Client: The target is UPF0251 protein ACD_82C00001G0002, or possibly one domain of it: MVRPIRKRFLRGQPGAYYFKPQGIPLRNLEEVVLEADEFEALRLHDYCNLNQIDASGQMEISQPTFARTLDRAYKKIAKALVDGSAIKISSFDAEL

My starting minibinder is: SEDERVEAAARQFFEFMSHLFPGFAEIVDESEAIELAAKYLRDLKEAKGKSEEKLADLFAELFRAFRELLEKAREKS

Here is the predicted structure of the unmutated complex.
Amino acid sequence: MVRPIRKRFLRGQPGAYYFKPQGIPLRNLEEVVLEADEFEALRLHDYCNLNQIDASGQMEISQPTFARTLDRAYKKIAKALVDGSAIKISSFDAEL
Amino acid sequence: SEDERVEAAARQFFEFMSHLFPGFAEIVDESEAIELAAKYLRDLKEAKGKSEEKLADLFAELFRAFRELLEKAREKS
């Protein structure tokens, strides 16, 4: 089971889930939301260095679903960086 | 300016990577990481308006470069 992230900020770091570019006027600042499964896919594949088959197994989803999830994560981050948008990581608390 | 926007994006990515990889910012040289990110982000911004697959491919190259940087830093720490 996933530890209840509803304690949200249980690590006491509310800003740790929000990454904005410096120097961008606030009136033009948009957000790209990285969903919890997209962030987890990034973590397993790019931090833990698991291949997609092993990573998808840990998430209990098919490898094709994992590949689509990871691809969405890459595209969202790339869009945010190119467009000067903030990156917000969605909370896990809504998944239960 | 474009250079300022690239710098802001590089710093944003550095902070995102620091969250993704606990301890990243403590073992990787920040100036080196930001310069590396800026290099790839210039290419990515110049590719704006091309296919999403092209943008995703260029971003994957940035991720790979950062993973290599992290691996080298781990070996030295």
């Amino acid at each position: 089971m996933v530890r209840p992230i509803r304690k949200r900020f249980l690590r006491g770091q509310p800003g740790a889930y929000y990454f904005k570019p410096q120097g961008i006027p606030l009136r033009n600042l948009e957000e790209v939301v990285l969903e919890a499964d997209e962030f987890e896919a990034l973590r397993l594949h790019d931090y833990c260095n698991l291949n997609q088959i092993d990573a998808s197994g840990q998430m209990e989803i098919s490898q094709p679903t994992f590949a689509r999830t990871l691809d969405r994560a890459y595209k969202k981050i790339a869009k945010a960086l190119v467009d000067g948008s903030a990156i917000k990581i969605s909370s896990f608390d809504a998944e239960l | 300016s474009e250079d300022e926007r690239v710098e802001a994006a590089a710093r944003q990515f550095f902070e995102f990577m620091s969250h993704l990889f606990p301890g990243f910012a403590e073992i990787v040289d920040e100036s080196e990481a930001i310069e590396l990110a800026a290099k790839y982000l210039r290419d990515l911004k110049e590719a704006k308006g091309k296919s999403e697959e092209k943008l995703a491919d260029l971003f994957a190259e940035l991720f790979r470069a950062f993973r290599e940087l992290l691996e080298k830093a781990r070996e030295k720490s």

Where does it sit?

Consultant: On a largely hydrophobic site that includes target F19, F39, L42, Y47, Y74, I77, L81 and V82, along with charged R43, D46, K75 and D83. All structures and outcomes here are a model's predictions, with no lab measurement behind them. Each candidate is compared with the reference, the best design so far.

Client: Binder E15, in helix 1, only grazes target F19. Is binding worse or better with E15G?

Consultant: Neither, by prediction, so the reference stays. Glycine also just brushes target F19, suggesting the glutamate adds little.

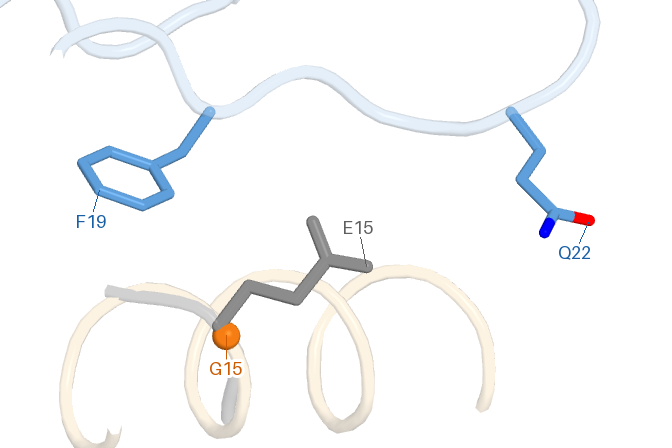
E15G beside target F19 and Q22, with the old side chain gray, the new one orange and target residues blue. In every panel, a dashed line is a polar contact in that particular model; only those that persist from model to model count as bonds in the text.

Client: A8, in the same helix, lightly touches target P21 and Q22. Suppose someone swaps in A8S. Is that an upgrade?

Consultant: No, a predicted wash. Serine hydrogen-bonds to the target Q22 backbone, but that may merely replace a bond to water.

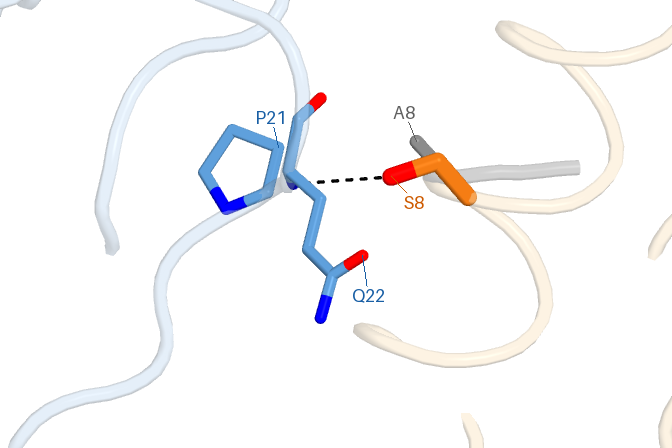
A8S near target P21 and Q22.

Client: Back to E15 and its glancing contact with target F19. Can E15D out-bind the reference?

Consultant: Yes, it is predicted to, and becomes the reference. Aspartate hardly touches the target either. Elsewhere, binder F21, F24 and F63 gain packing while Q12 and H19 each lose a hydrogen bond, so the contacts offer no clear explanation.

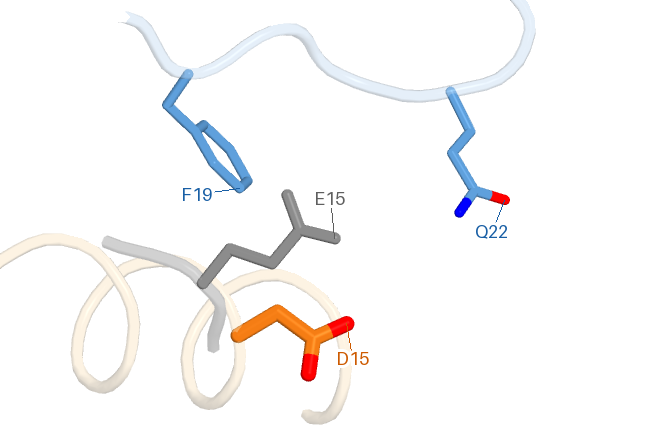
E15D near target F19 and Q22.

Client: D15 skims target F19. In helix 3, A56 rests on target K75, while R67 forms a salt bridge with target D46 and hydrogen bonds with H45 and N49. True or false: D15W/A56I/R67H boosts affinity.

Consultant: False; predicted affinity drops sharply. Tryptophan and isoleucine find no new partners, and histidine touches target D46 and N49 without arginine's polar bonds. Losing those may hurt, as may the added bulk, but the changes can't be separated.

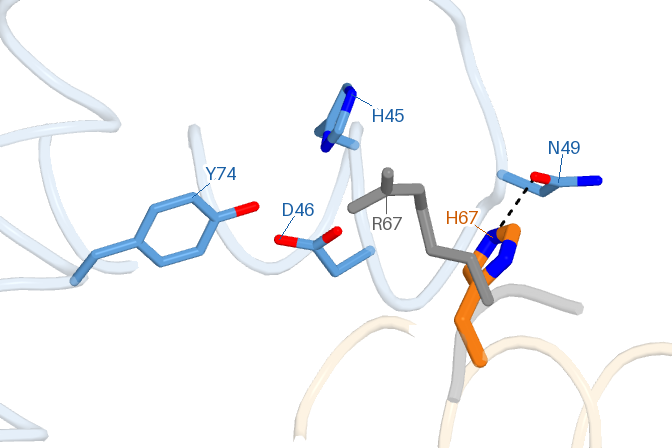
R67H among target H45, D46, N49 and Y74.

Client: Binder loop residue F21 lies against target F39, L42, R43 and Y47. L41, in helix 2, has no steady contact, and A56 meets target K75. Is F21M/L41I/A56G likely to strengthen binding?

Consultant: Yes, the prediction improves, and all three carry forward. Methionine keeps only target Y47, isoleucine reaches L81, and glycine lets go of K75. Binder Q12 also regains its bond to the target F19 backbone. Less bulk may let the helices settle better, though no single change can claim the gain.

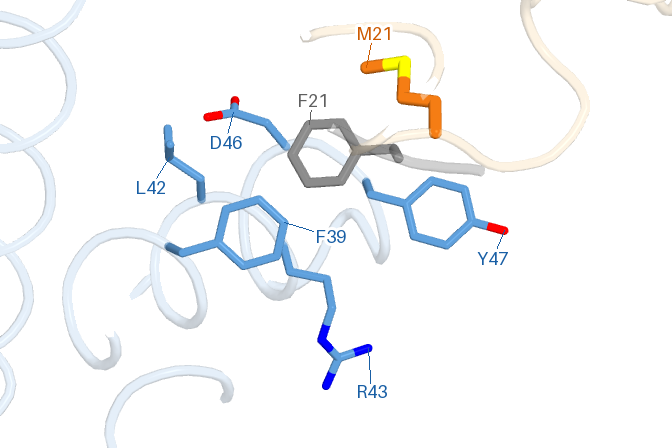
F21M with target F39, L42, R43, D46 and Y47.

Client: Q12, in helix 1, hydrogen-bonds to the backbones of target F19 and S85 and lies along F19, K20 and P21. If I leave Q12Y off the panel, do I miss a better binder?

Consultant: No, drop it; predicted binding declines steeply. Tyrosine keeps the packing and the S85 bond and adds target L81, but loses the F19 bond. Glutamine's amide can both donate and accept hydrogen bonds, and probably bridges these backbones in a way the bulky ring cannot.

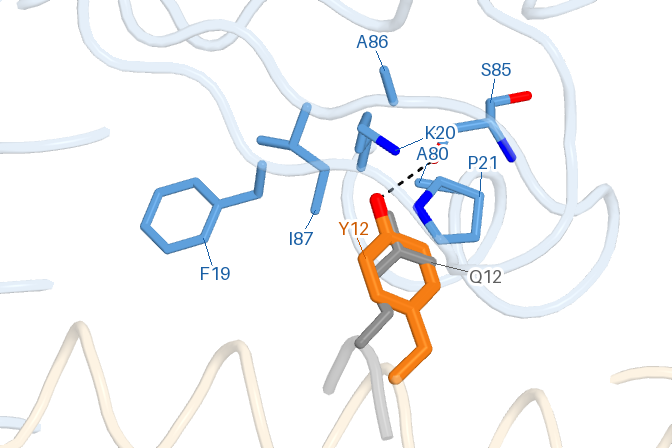
Q12Y with target F19, K20, P21, S85 and neighbors.

Client: In helix 3, F59 covers target Y74, I77, A78 and L81, while L62 just reaches L81. Is binding worse or better with F59T/L62V?

Consultant: Predicted to be much better, making this the reference. Threonine touches only target Y74, and valine has no steady contact. However, binder Q12 and Y40 now meet target L81, and L44 meets A78. Shrinking the pair may let helices 1 and 2 close in.

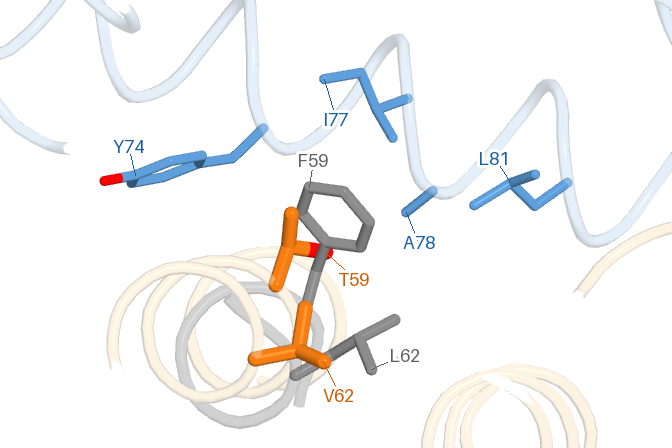
F59T/L62V opposite target Y74, I77, A78 and L81.

Client: H19, in helix 1, bonds to the target A16 backbone and packs with A16, F19 and F39. Would swapping in H19F be an upgrade?

Consultant: No, more of a wash in the model. Phenylalanine contacts target Y17, F19, F39 and I89, so extra hydrophobic packing may offset the lost hydrogen bond.

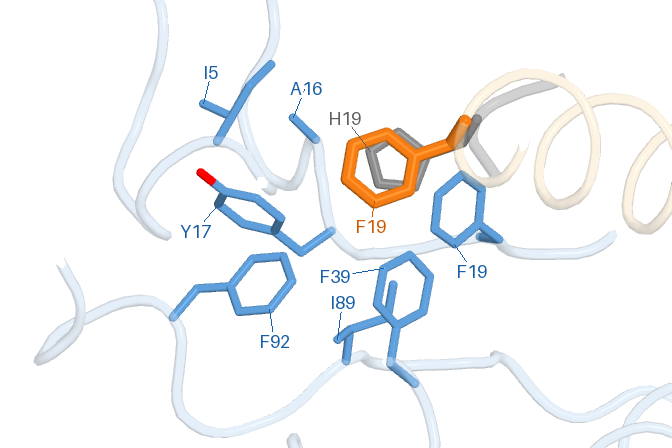
H19F with target A16, Y17, F19, F39, I89 and neighbors.

Client: Q12 bridges the target F19 and S85 backbones, and L20, also in helix 1, sits against target F39, L42 and R43. Can Q12P/L20I beat the reference?

Consultant: No, its predicted binding falls far short. Proline loses both bonds and touches only target F19, isoleucine loses R43, and binder F16 slips off target F39 and L42. Proline also tends to disrupt helices, so several causes are plausible.

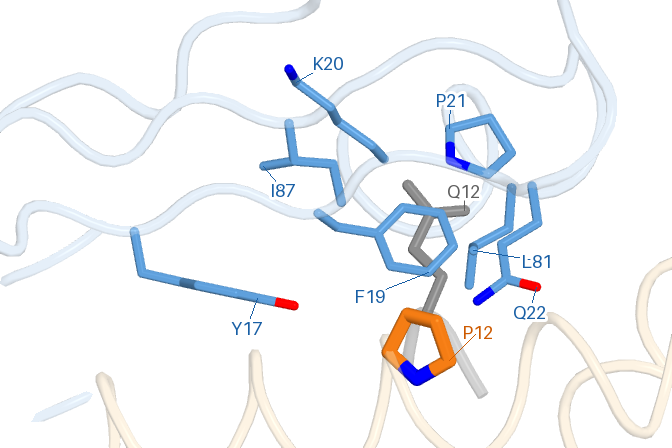
Q12P with target F19, K20, P21, L81 and neighbors.

Client: In the binder's loops, M21 touches target Y47, and K48 touches V82 and pairs with D83. True or false: M21I/K48R raises affinity.

Consultant: False; computed affinity goes down. Both replacements keep those partners, while binder L70 loses target Y47. The contacts say little about which change is responsible.

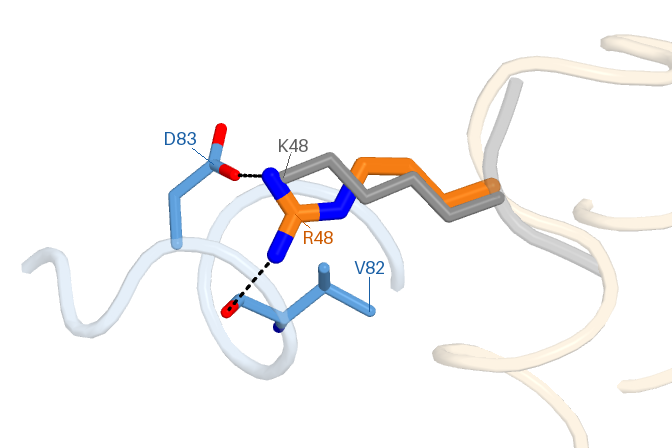
K48R beside target V82 and D83.

Client: H19 bonds to target A16, K39 in helix 2 has no steady contact, and F63 in helix 3 packs with target L42, D46, Y74 and I77. Is H19F/K39A/F63I likely to help?

Consultant: No, the prediction is neutral. Phenylalanine again trades a bond for packing, and alanine stays off the target. Isoleucine gives up target L42 and I77, but binder T59 picks up I77, perhaps compensating.

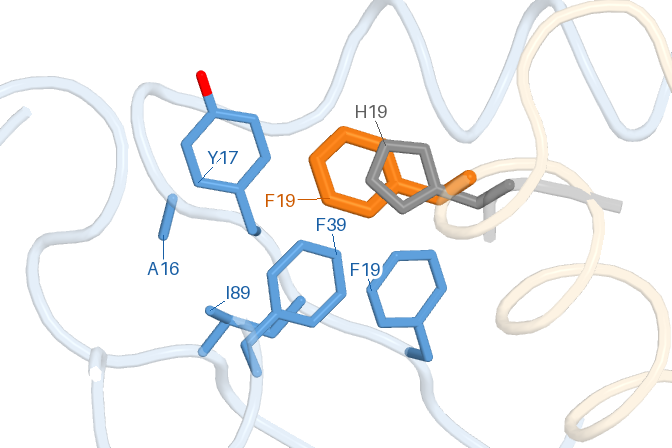
H19F with target A16, Y17, F19, F39 and I89.

Client: L44, in helix 2, contacts target A78 and V82. In helix 3, F63 spans target L42, D46, Y74 and I77, and R74 hydrogen-bonds to Y47. Would skipping L44I/F63I/R74K cost me a better binder?

Consultant: No, it is expected to bind about the same. I44 keeps leucine's partners, I63 retains target D46 and Y74, and binder T59 gains I77 and a bond to the target Y74 backbone. Lysine loses the Y47 bond, which seems dispensable in this combination.

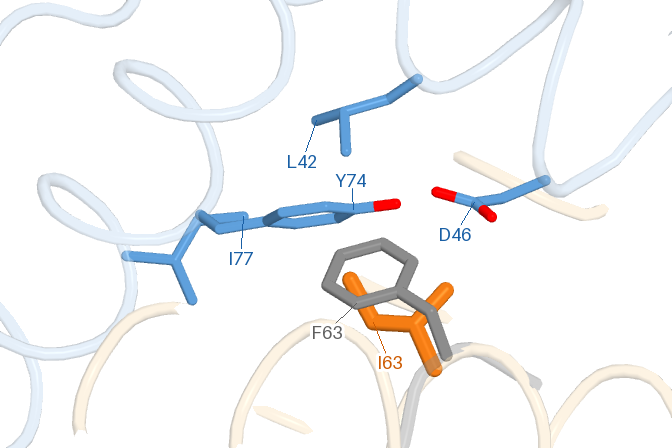
F63I with target L42, D46, Y74 and I77.

Client: H19 has its bond to target A16, and K45, in helix 2, grazes target V82. Is H19F/K45F worse or better?

Consultant: Neither; modelled binding is unchanged. The first new ring reaches target Y17 and I89, and the second settles on V82. Binder Y40 loses target L81 and L44 loses A78, so gains and losses may cancel.

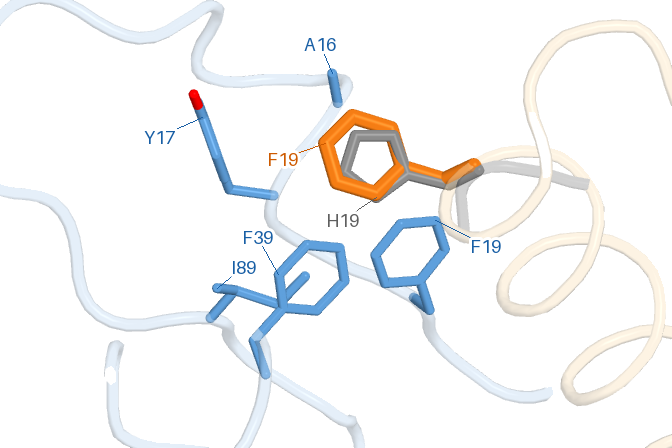
H19F among target A16, Y17, F19, F39 and I89.

Client: F16, in helix 1, nestles among target F19, L34, F39, L42, I77, I87 and I89. M21 touches target Y47, and A60, in helix 3, touches Y74. Is F16Y/M21F/A60Y an upgrade?

Consultant: No, a large predicted downgrade, and the binder shifts position. Y16 keeps only target F19 and I87, F21 regains its earlier partners, and Y60 stays on Y74. Binder Q12 loses its bond to target F19. A hydroxyl probably suits that greasy pocket poorly, though both other changes add bulk that could contribute.

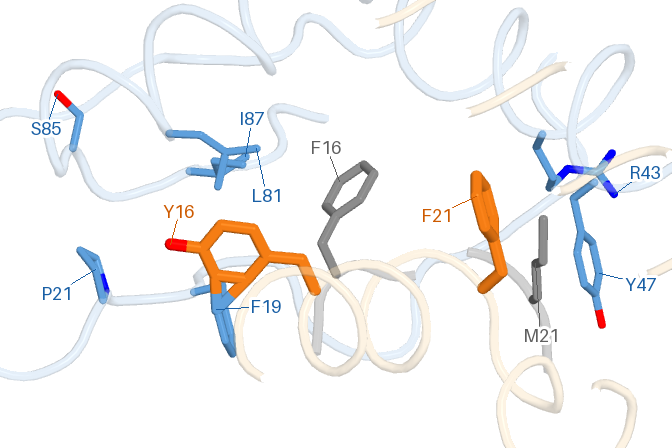
F16Y and M21F with target F19, R43, Y47, I87 and neighbors.

Client: K45 brushes target V82, and F63 lies across L42, D46, Y74 and I77. Can K45F/F63I out-bind the reference?

Consultant: No, it ties in the prediction. F45 packs against target V82, I63 loses L42 and I77, and binder T59 takes up I77. The extra ring appears to buy little.

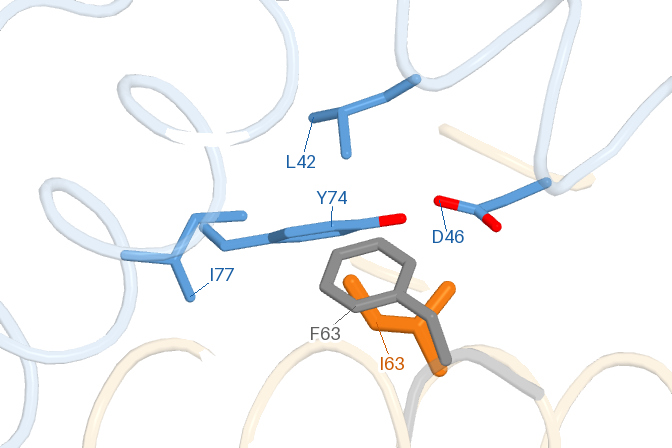
F63I beside target L42, D46, Y74 and I77.

Client: Take F63 alone, with those same partners. True or false: F63I boosts affinity.

Consultant: False; predicted affinity stays level. Isoleucine holds target D46 and Y74, and binder T59 again covers I77. A smaller hydrophobic side chain seems sufficient here.

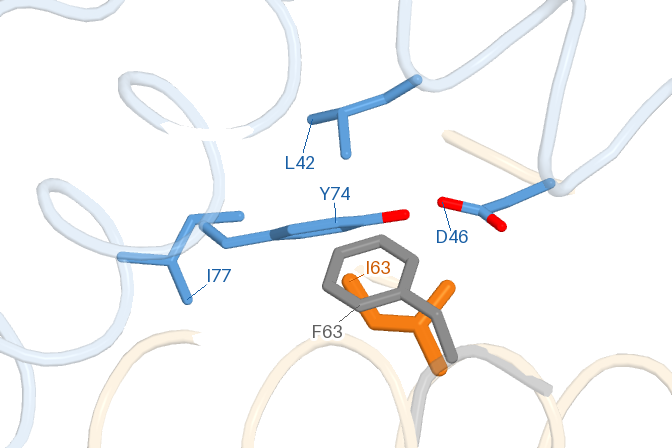
F63I alone, with target L42, D46, Y74 and I77.

Client: D57, in helix 3, makes no steady target contact. Is D57R likely to strengthen binding?

Consultant: No, it is predicted to be neutral. Arginine finds no partner either, presumably why reversing the charge does so little.

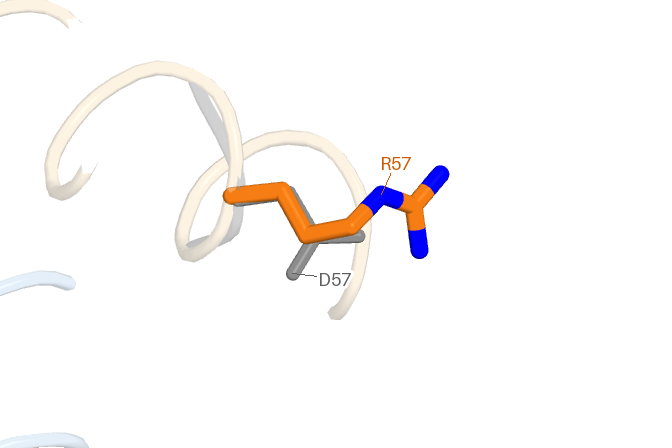
D57R, with no target residue close enough to draw.

Client: Q12 bonds to target F19 and S85, and L20 contacts target F39, L42 and R43. If I drop Q12A/L20V, am I missing a better binder?

Consultant: No, drop it; computed binding is far weaker. Alanine loses both bonds and merely skims target K20 and P21, while valine keeps only F39. Binder F16 loses packing and H19 its hydrogen bond. Shortening both side chains probably loosens helix 1's grip.

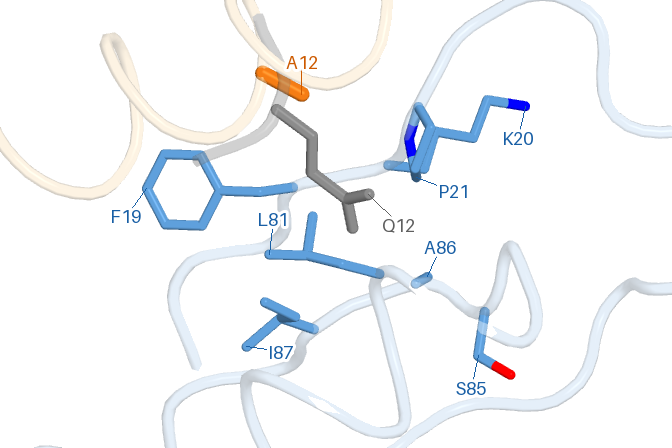
Q12A with target F19, K20, P21, S85 and neighbors.

Client: H19 bonds to target A16, and F63 contacts target L42, D46, Y74 and I77. Is binding worse or better with H19F/F63I?

Consultant: Neither, according to the model. The new phenylalanine reaches target Y17 and I89 without the bond, and binder T59 again supplies the I77 contact that isoleucine loses. Trades that look even separately appear to stay even together.

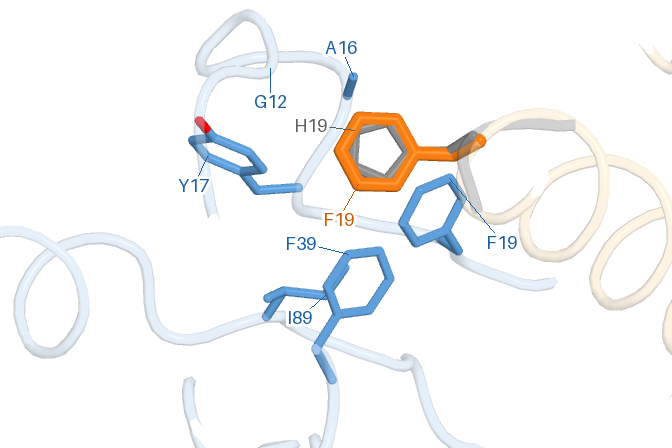
H19F near target A16, Y17, F19, F39 and I89.

Client: Which design comes out best overall?

Consultant: The one carrying E15D/F21M/L41I/A56G/F59T/L62V, predicted to bind far better than the start, with a confidently modelled interface: SEDERVEAAARQFFDFMSHLMPGFAEIVDESEAIELAAKYIRDLKEAKGKSEEKLGDLTAEVFRAFRELLEKAREKS

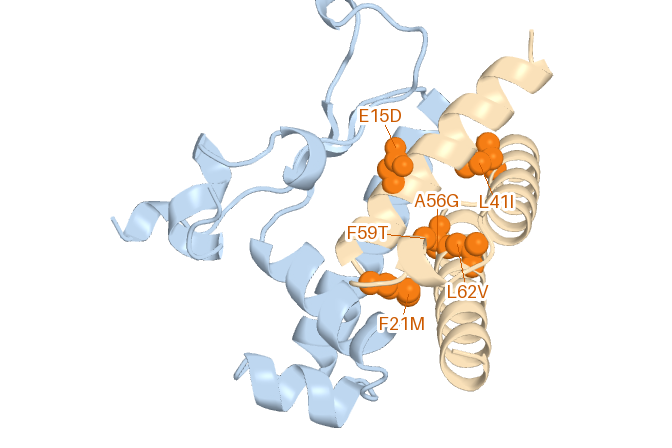
The final complex, with the target pale blue, the binder pale orange and side chains that differ from the start as orange spheres.

Client: So what does this target want from a binder?

Consultant: The predictions favor glutamine at binder position 12, bridging the target F19 and S85 backbones, with F16 in the hydrophobic pocket and L20 against target F39, L42 and R43. Only Q12 is changed alone, so its case is strongest. They also favor M21 on target Y47, hydrophobic I41 and L44 against target L81, A78 and V82, and K48 paired with D83, although none is isolated.

Aspartate is preferred at binder 15, for unclear reasons. Small residues at 56, 59 and 62 accompany the gains, suggesting that fit matters more than bulk. Position 19 accepts histidine or phenylalanine, and 63 phenylalanine or isoleucine. The predictions argue against replacing Q12, and against combinations that put a hydroxyl at 16, swap L20 for a beta-branched residue, or enlarge 15 and 56 while removing R67.